Engineer: The site on this DUF3293 domain-containing protein from Burkholderiales mixes arginines and glutamates with nonpolar side chains, across helices and loops. How does an antibody Fv satisfy those charges while packing against the surface between them?

The target sequence is: MRIDVRNPALAELYKAFGAETCVFITACNPNGVLLSDGENLKLQEQLLRELGVRSLDYLPGEGKHPTGNWPGEPSFLVFGLSLEAAKTLGRRFHQNAVVWCGSDAIPQLLILR

The starting Fv is: VH: EVKLHQSGAELVNPGASVKISCKAPGYTYDYSFTEWVKQRPGHGLEWIGEINDYYGYSNYNEKFKDKATFTADTSSNTAYMQLSSLTSDDSAVYYCAKLGFQYWGQGTTVTVSS VL: DIELTQSPSSMYASLGERVTITCKASQDLDNYLNWFQQKPGKSPKTLIYHANKLKDGVPSRFSGSGSGQDYSLIISSLEFEDMGIYYCLQDVALPFTFGGGTKLELK

In silico complex, binder last:
Amino acid sequence: MRIDVRNPALAELYKAFGAETCVFITACNPNGVLLSDGENLKLQEQLLRELGVRSLDYLPGEGKHPTGNWPGEPSFLVFGLSLEAAKTLGRRFHQNAVVWCGSDAIPQLLILR
Amino acid sequence: EVKLHQSGAELVNPGASVKISCKAPGYTYDYSFTEWVKQRPGHGLEWIGEINDYYGYSNYNEKFKDKATFTADTSSNTAYMQLSSLTSDDSAVYYCAKLGFQYWGQGTTVTVSS
Amino acid sequence: DIELTQSPSSMYASLGERVTITCKASQDLDNYLNWFQQKPGKSPKTLIYHANKLKDGVPSRFSGSGSGQDYSLIISSLEFEDMGIYYCLQDVALPFTFGGGTKLELK
């Protein structure tokens, strides 16, 4: 998934899940501080609980920097969150950014700080 | 069916501190956020903030940032809220909640005497 | 902060009556609106989440509706045990905020 480039495969996933939005999000490495795989697994389980409370659909994935400076992070492509709710979820897990996509299937990097 | 158990009522002097506990039963809720809520008569409900029980990061309502401090002990499935520099405005019932406010504790009454 | 305005602040209703309580938000909540019931001396109890989803174990006479900035809690046929205070809560943005409450009393 590339920032600011329409992703036709994502538009097909919207149809499959009955959604008009998605966010690519992780709970790993809060505040950008690298944690162990075991610690990050526990944080990801917590994120899954938050998704389950809202009955949200998701697909597993992996987030990588374009430059390759960071190790890949286990992530989720979550369908059906509004823009504000997606930003809030990322902020609650102390993430510096999430990748948001609306109905136009054009991913956007959202800085949460 | 799921019940959060909070510590008992507190009667305290102005300027003191109090620490309220919230214990979840078993491991089912080990990795959820604990939400904290204040209720004063005639003022309804106010969200104080939340803590990530596993890693200990907190998100505070700015109104309570200098009043409340959250901690958690994952080994006992217990979250804590400490209220400092108590005044009469802090006299209230305090609740914990989990899983998106779907489960609540029984409440802890704090009374700040004059 | 997102403000939630509940109406009415209090009301009386008869057994079997249809009751509607409203919650108006200062901005779009996108259905991230929850309803709670609090009986005297008890902690709040979740009734509705995500604007219109009934929590398991809550009687089917309770329902939620609305979108955007305007939401309602509906009790289709009031029962004696429904007396209490009803609150809405938005969980779309930090800080999470509650409405001022609606006190429901039986005639």

Analyst: Every structure and binding effect here is computed, and none is an experimental measurement. H: and L: mark the antibody's heavy and light chains, each numbered sequentially, and unprefixed residues belong to the target. At the start, H:Glu35 and H:Glu50 form salt bridges with Arg92, L:Asp91 pairs with Arg54, and aromatic rings supply much of the packing.

Engineer: What does H:Gly100→Asn do in CDR-H3?

Analyst: It is predicted to strengthen binding. Glycine only grazes Val53, whereas asparagine hydrogen-bonds to the target's Glu50. Giving that carboxylate a donor plausibly explains the gain, although H:Glu50 loses its packing against Arg92. This becomes the best design so far, and each later design builds on whichever is best at the time.

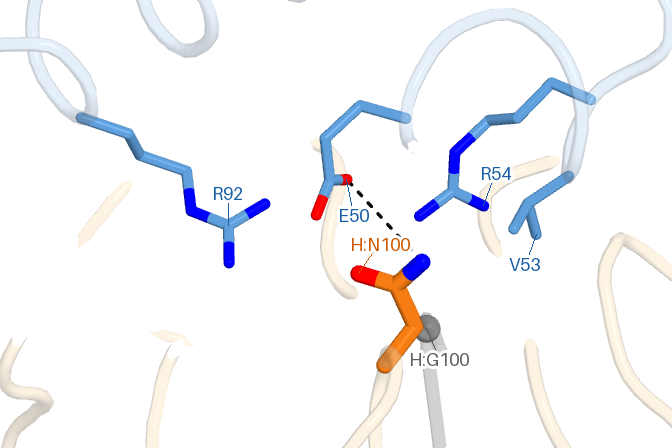
H:Gly100→Asn near Glu50, Val53, Arg54 and Arg92, with the old side chain gray, the new one orange and target residues blue. Throughout, dashed lines are the polar contacts of just the one model drawn; the text goes by what most predictions agree on, which may be fewer bonds.

Engineer: And H:Tyr31→Ile with H:Glu50→Asp?

Analyst: This design is expected to be a weaker binder. In CDR-H1, tyrosine packs against Lys42 and makes a backbone hydrogen bond to Gln46, while isoleucine turns both kinds of contact toward Arg49. In CDR-H2, the shorter aspartate keeps the Arg92 salt bridge. The contacts leave the cause unclear, and neither replacement is kept.

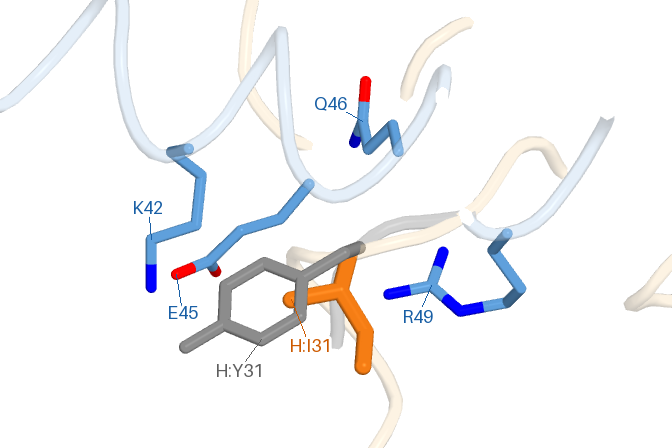
H:Tyr31→Ile with Lys42, Gln46 and Arg49.

Engineer: What about H:Ser32→Arg and L:Tyr49→His?

Analyst: They are predicted to diminish binding and are dropped. Like serine, the CDR-H1 arginine only brushes Gln46. The framework tyrosine rests on Val53, but histidine finds no stable contact, and L:Tyr32 loses Leu81. Reduced nonpolar packing may be the cost.

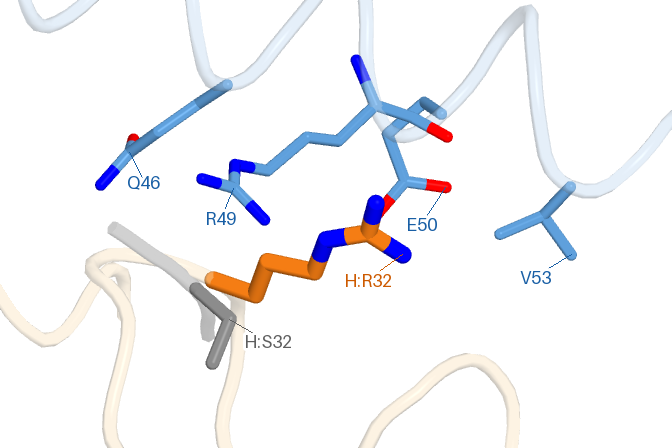
H:Ser32→Arg with Gln46, Arg49, Glu50 and Val53.

Engineer: Suppose H:Glu50→Asp comes with H:Asn59→Tyr.

Analyst: That is predicted to weaken binding greatly, so neither stays. Aspartate still pairs with Arg92. The CDR-H2 asparagine hydrogen-bonds to His94 and the Arg92 backbone; tyrosine instead bonds to the Arg91 backbone and packs against all three residues. Neighboring H:Ser58 loses its backbone bond to His94. The ring may be too bulky for this polar network, though the shortened acid could contribute.

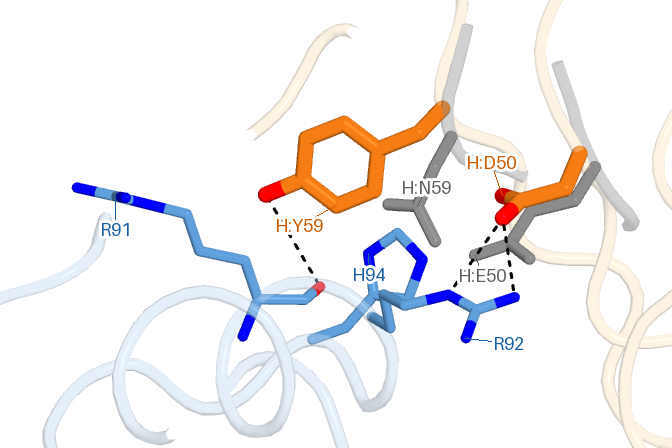
H:Asn59→Tyr and H:Glu50→Asp with Arg91, Arg92 and His94.

Engineer: How do L:Tyr32→Thr and L:Phe96→Val fare?

Analyst: A weaker binder is expected, and both are discarded. The CDR-L1 tyrosine covers Arg54, Leu81 and Ala85, and the CDR-L3 phenylalanine lies against Arg92. Neither smaller residue holds a contact, and H:Asn100 loses its hydrogen bond. New polar contacts elsewhere apparently cannot make up for the rings.

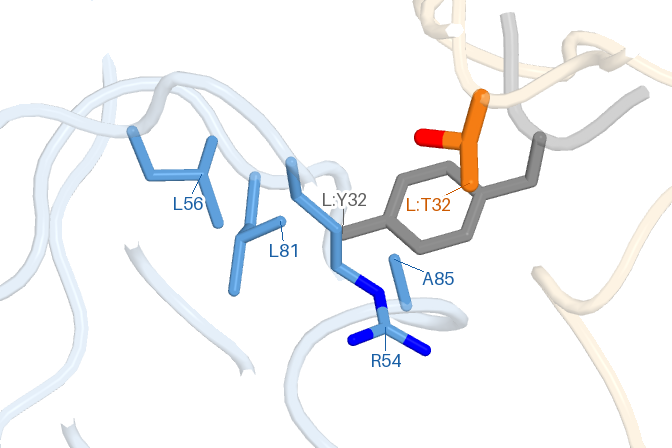
L:Tyr32→Thr with Arg54, Leu56, Leu81 and Ala85.

Engineer: What happens with H:Glu35→Asp and H:Asn59→Asp?

Analyst: Predicted binding stays about the same, so the best design so far stands. Shortening the CDR-H1 acid removes its Arg92 salt bridge. H:Asp59 keeps the His94 bond but loses the one to the Arg92 backbone. The contacts do not explain why these losses cost so little.

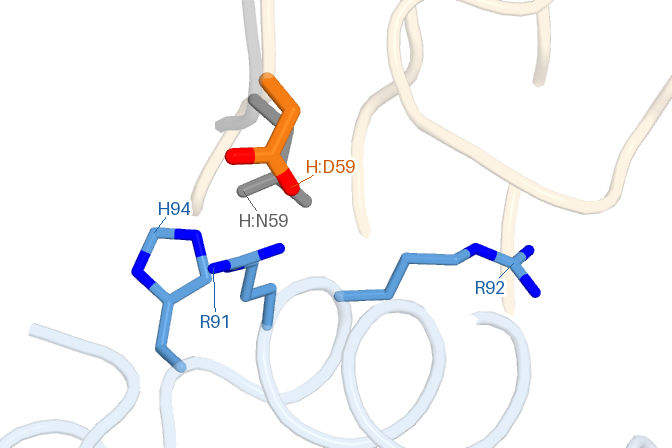
H:Asn59→Asp with Arg91, Arg92 and His94.

Engineer: And H:Tyr31→Phe with H:Tyr55→Phe?

Analyst: Binding is predicted to be essentially unchanged, and neither is adopted. H:Phe31 preserves the Lys42 and Gln46 contacts. In CDR-H2, H:Phe55 extends tyrosine's packing on Leu43 to Leu35 and Glu39. Neither hydroxyl seems essential.

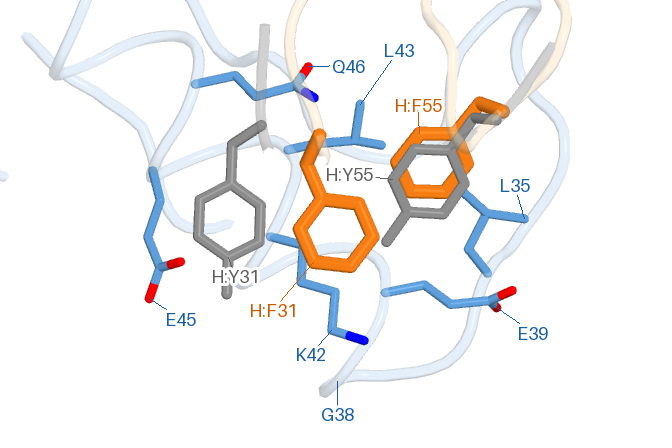
H:Tyr55→Phe and H:Tyr31→Phe with Leu35, Glu39, Lys42, Leu43 and Gln46.

Engineer: What follows from H:Glu50→Trp and L:Asp91→Gln?

Analyst: The design is expected to be a far weaker binder and is set aside. Tryptophan packs against Arg92 but cannot form glutamate's salt bridge. In CDR-L3, glutamine gives up the Arg54 salt bridge for glancing contact. The pose shifts and several backbone hydrogen bonds disappear, plausibly because charge anchors on both chains are gone.

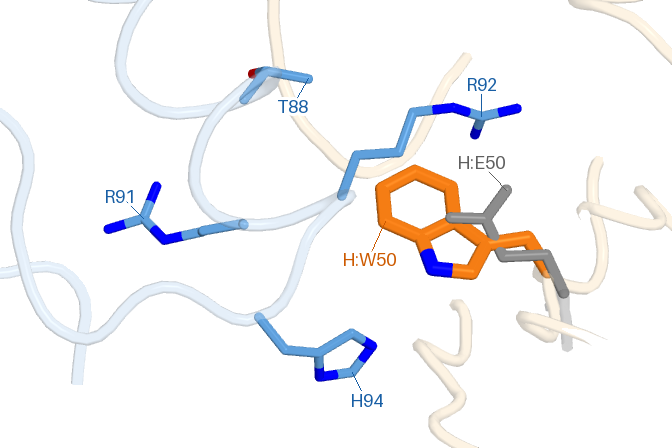
H:Glu50→Trp with Thr88, Arg91, Arg92 and His94.

Engineer: What of H:Glu35→Asp with L:Asp30→Ile?

Analyst: The pair is predicted to weaken binding and is not retained. H:Asp35 again falls short of Arg92. In CDR-L1, isoleucine packs on Leu81 and Ser82 but lacks aspartate's bond to the Ser82 backbone, and L:Val92 loses its backbone bond to Thr88. H:Asp35 is tolerated alongside H:Asp59, so suspicion leans toward the isoleucine, without proof.

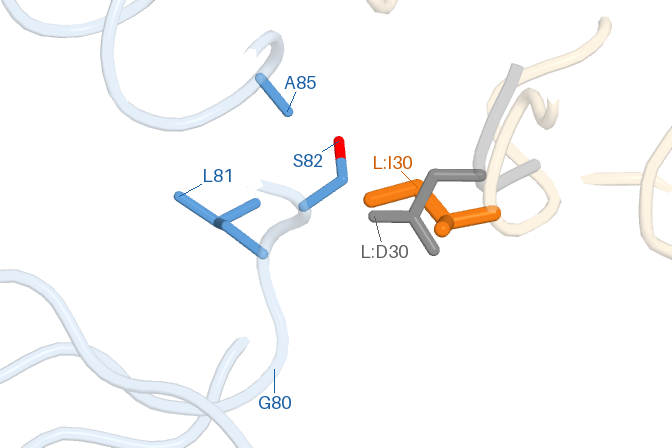
L:Asp30→Ile with Gly80, Leu81, Ser82 and Ala85.

Engineer: How about H:Tyr31→Asp and H:Tyr57→Met?

Analyst: These are predicted to boost binding. Aspartate gives up the Lys42 packing but keeps the backbone bond to Gln46, and its charge may suit nearby Lys42 and Arg49. In CDR-H2, methionine touches Pro30, Phe93 and His94 just as tyrosine does, perhaps fitting more flexibly. The credit cannot be divided, and both enter the best design so far.

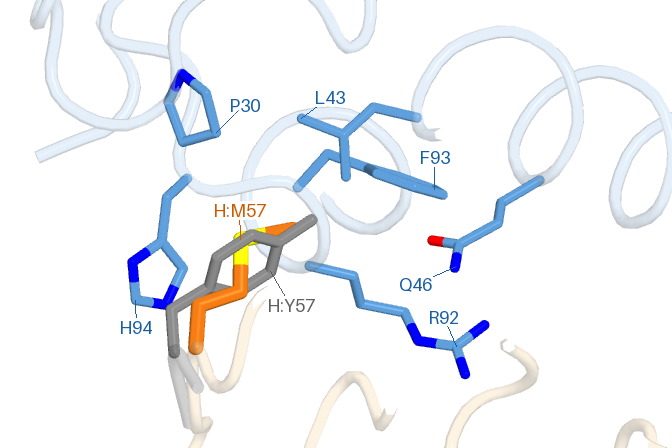
H:Tyr57→Met with Pro30, Arg92, Phe93 and His94.

Engineer: What does H:Phe33→Tyr do alone?

Analyst: It is predicted to diminish binding sharply, so phenylalanine stays. That CDR-H1 ring packs against Arg92 and Phe93. Tyrosine trades this for a hydrogen bond to the Arg92 backbone, while H:Asp31, L:Ala93 and L:Leu94 also lose contacts. Accommodating the hydroxyl probably displaces a closely fitted ring.

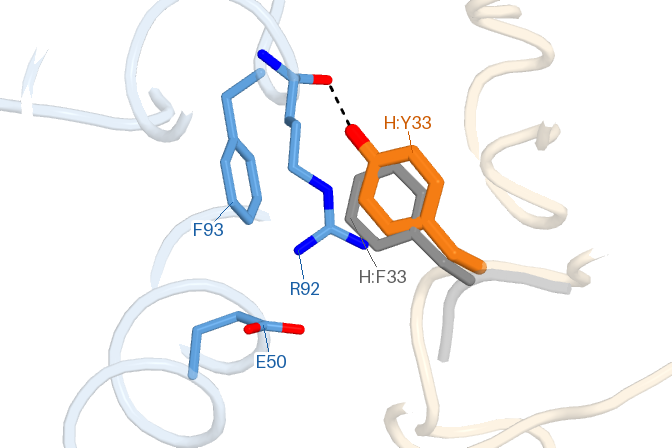
H:Phe33→Tyr with Glu50, Arg92 and Phe93.

Engineer: And H:Asp30→Arg?

Analyst: Little change in binding is predicted, and aspartate remains. It has no persistent target contact here, while arginine brings a like charge near Lys42. This CDR-H1 position may be exposed enough for water to screen the repulsion.

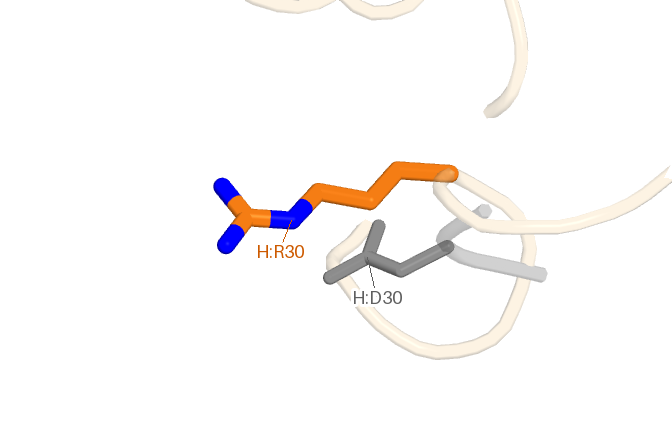
H:Asp30→Arg, with no target residue close enough to be drawn.

Engineer: What about L:Asp91→Val?

Analyst: A much weaker binder is expected, so it is rejected. Valine scarcely reaches Arg54, the salt bridge vanishes, and H:Asn100 loses its bond to Glu50. This lone replacement, consistent with the glutamine design, suggests that the negative charge matters.

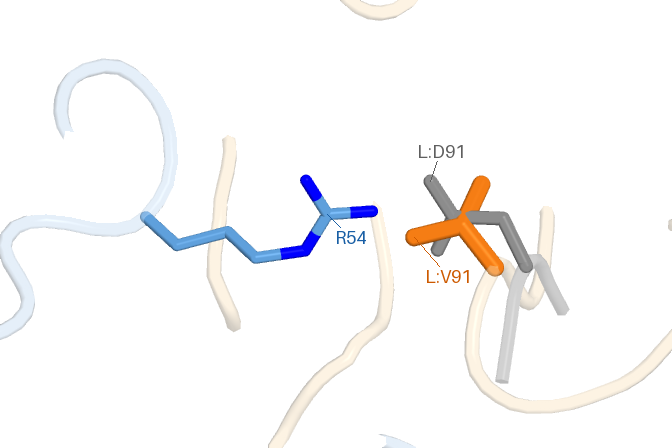
L:Asp91→Val with Arg54.

Engineer: How does H:Ser32→Trp with L:Leu94→Gln compare?

Analyst: It is predicted to weaken binding, and neither carries forward. Tryptophan packs against Arg49, which serine only skims. In CDR-L3, glutamine keeps leucine's Thr88 contact but loses Arg92, and L:His50 and L:Ala93 lose packing too. Either the added bulk or the lost nonpolar cover could be responsible.

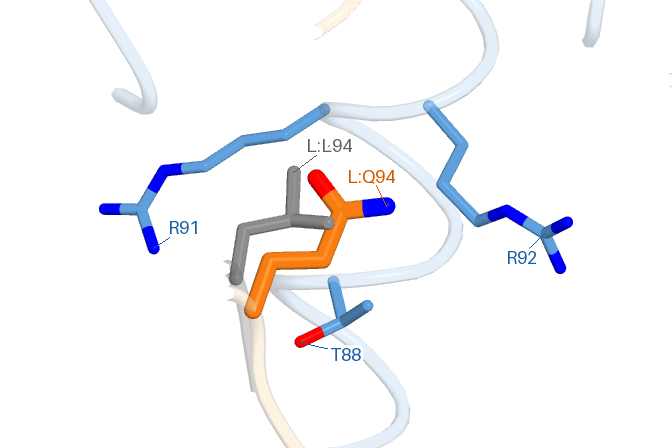
L:Leu94→Gln with Thr88, Arg91 and Arg92.

Engineer: And H:Ser32→Gly with L:Val92→Ile?

Analyst: This is expected to be a stronger binder, and it becomes the best design so far. Glycine, like serine, hardly touches the target, and H:Asp31 loses its bond to Gln46. The CDR-L3 isoleucine keeps valine's packing on Glu84 and Ala85 and its backbone bond to Thr88. A freer loop or fuller packing might help, but the contacts show no clear cause.

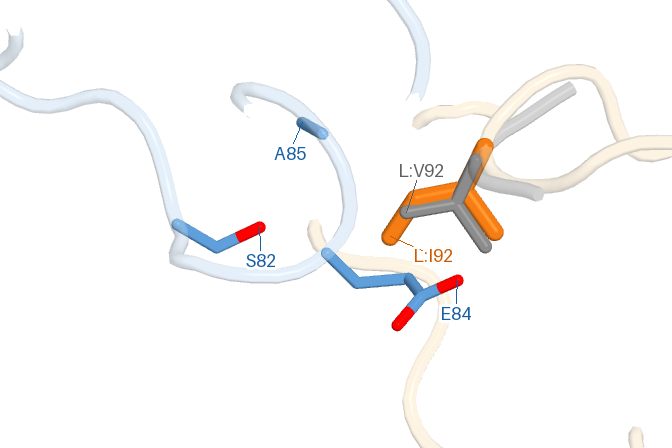
L:Val92→Ile with Ser82, Glu84 and Ala85.

Engineer: What do H:Glu50→Gln and H:Asn59→Ala do?

Analyst: They are predicted to diminish binding and are left out. Glutamine reduces the Arg92 salt bridge to a neutral hydrogen bond, and alanine abandons asparagine's bonds to Arg92 and His94. H:Glu35, L:Leu94 and L:Phe96 also release Arg92, suggesting that the contacts around it depend on one another.

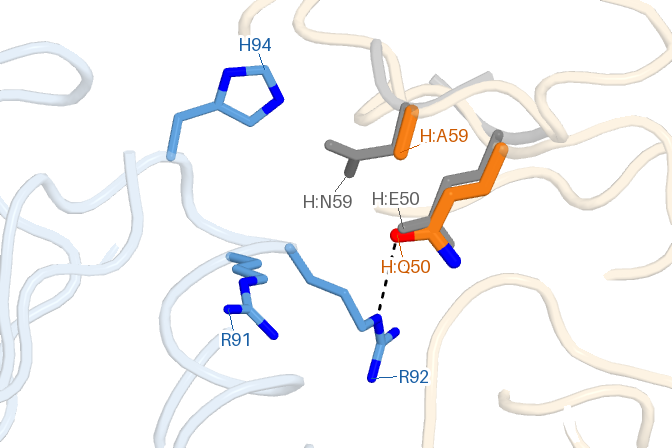
H:Glu50→Gln and H:Asn59→Ala with Arg91, Arg92 and His94.

Engineer: Which design is best overall?

Analyst: The one carrying H:Tyr31→Asp, H:Ser32→Gly, H:Tyr57→Met, H:Gly100→Asn and L:Val92→Ile. It is expected to be a far stronger binder than the start. In its confidently modelled interface, H:Asp30 now pairs with Lys42 and H:Asp31 contacts Arg49.

Its sequence is: VH: EVKLHQSGAELVNPGASVKISCKAPGYTYDDGFTEWVKQRPGHGLEWIGEINDYYGMSNYNEKFKDKATFTADTSSNTAYMQLSSLTSDDSAVYYCAKLNFQYWGQGTTVTVSS VL: DIELTQSPSSMYASLGERVTITCKASQDLDNYLNWFQQKPGKSPKTLIYHANKLKDGVPSRFSGSGSGQDYSLIISSLEFEDMGIYYCLQDIALPFTFGGGTKLELK

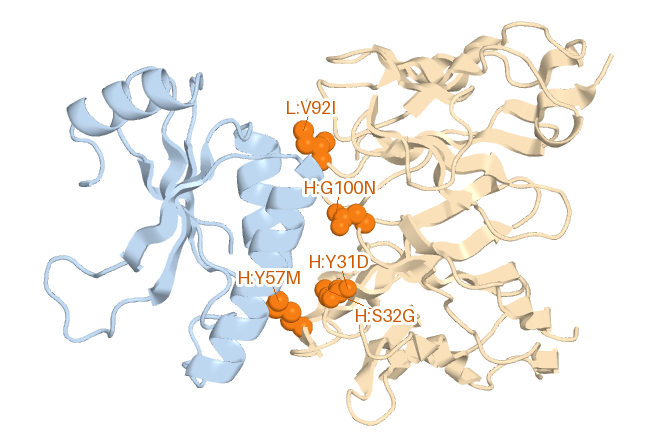
The whole final complex, with the target pale blue, the binder pale orange and side chains that differ from the start as orange spheres.

Engineer: So what does this target want from a binder?

Analyst: The predictions favor meeting its arginines with both negative charge and packing. Arg54 takes an acid at L:Asp91 and a ring at L:Tyr32. Arg92 takes a full-length acid at H:Glu50, with nonpolar cover from H:Phe33, L:Leu94 and L:Phe96; H:Glu35 seems more negotiable. Compact polar residues suit H:Asn59 beside His94 and H:Asn100 beside the target's Glu50. H:Asp31, H:Gly32, H:Met57 and L:Ile92 are favored too, though only as the pairs in which they arrive.

The clearest things to avoid are a hydroxyl on H:Phe33 and loss of the charge on L:Asp91. Paired replacements also argue against altering H:Glu50, putting bulk at H:32 or H:59, and shrinking the light chain's contacting rings.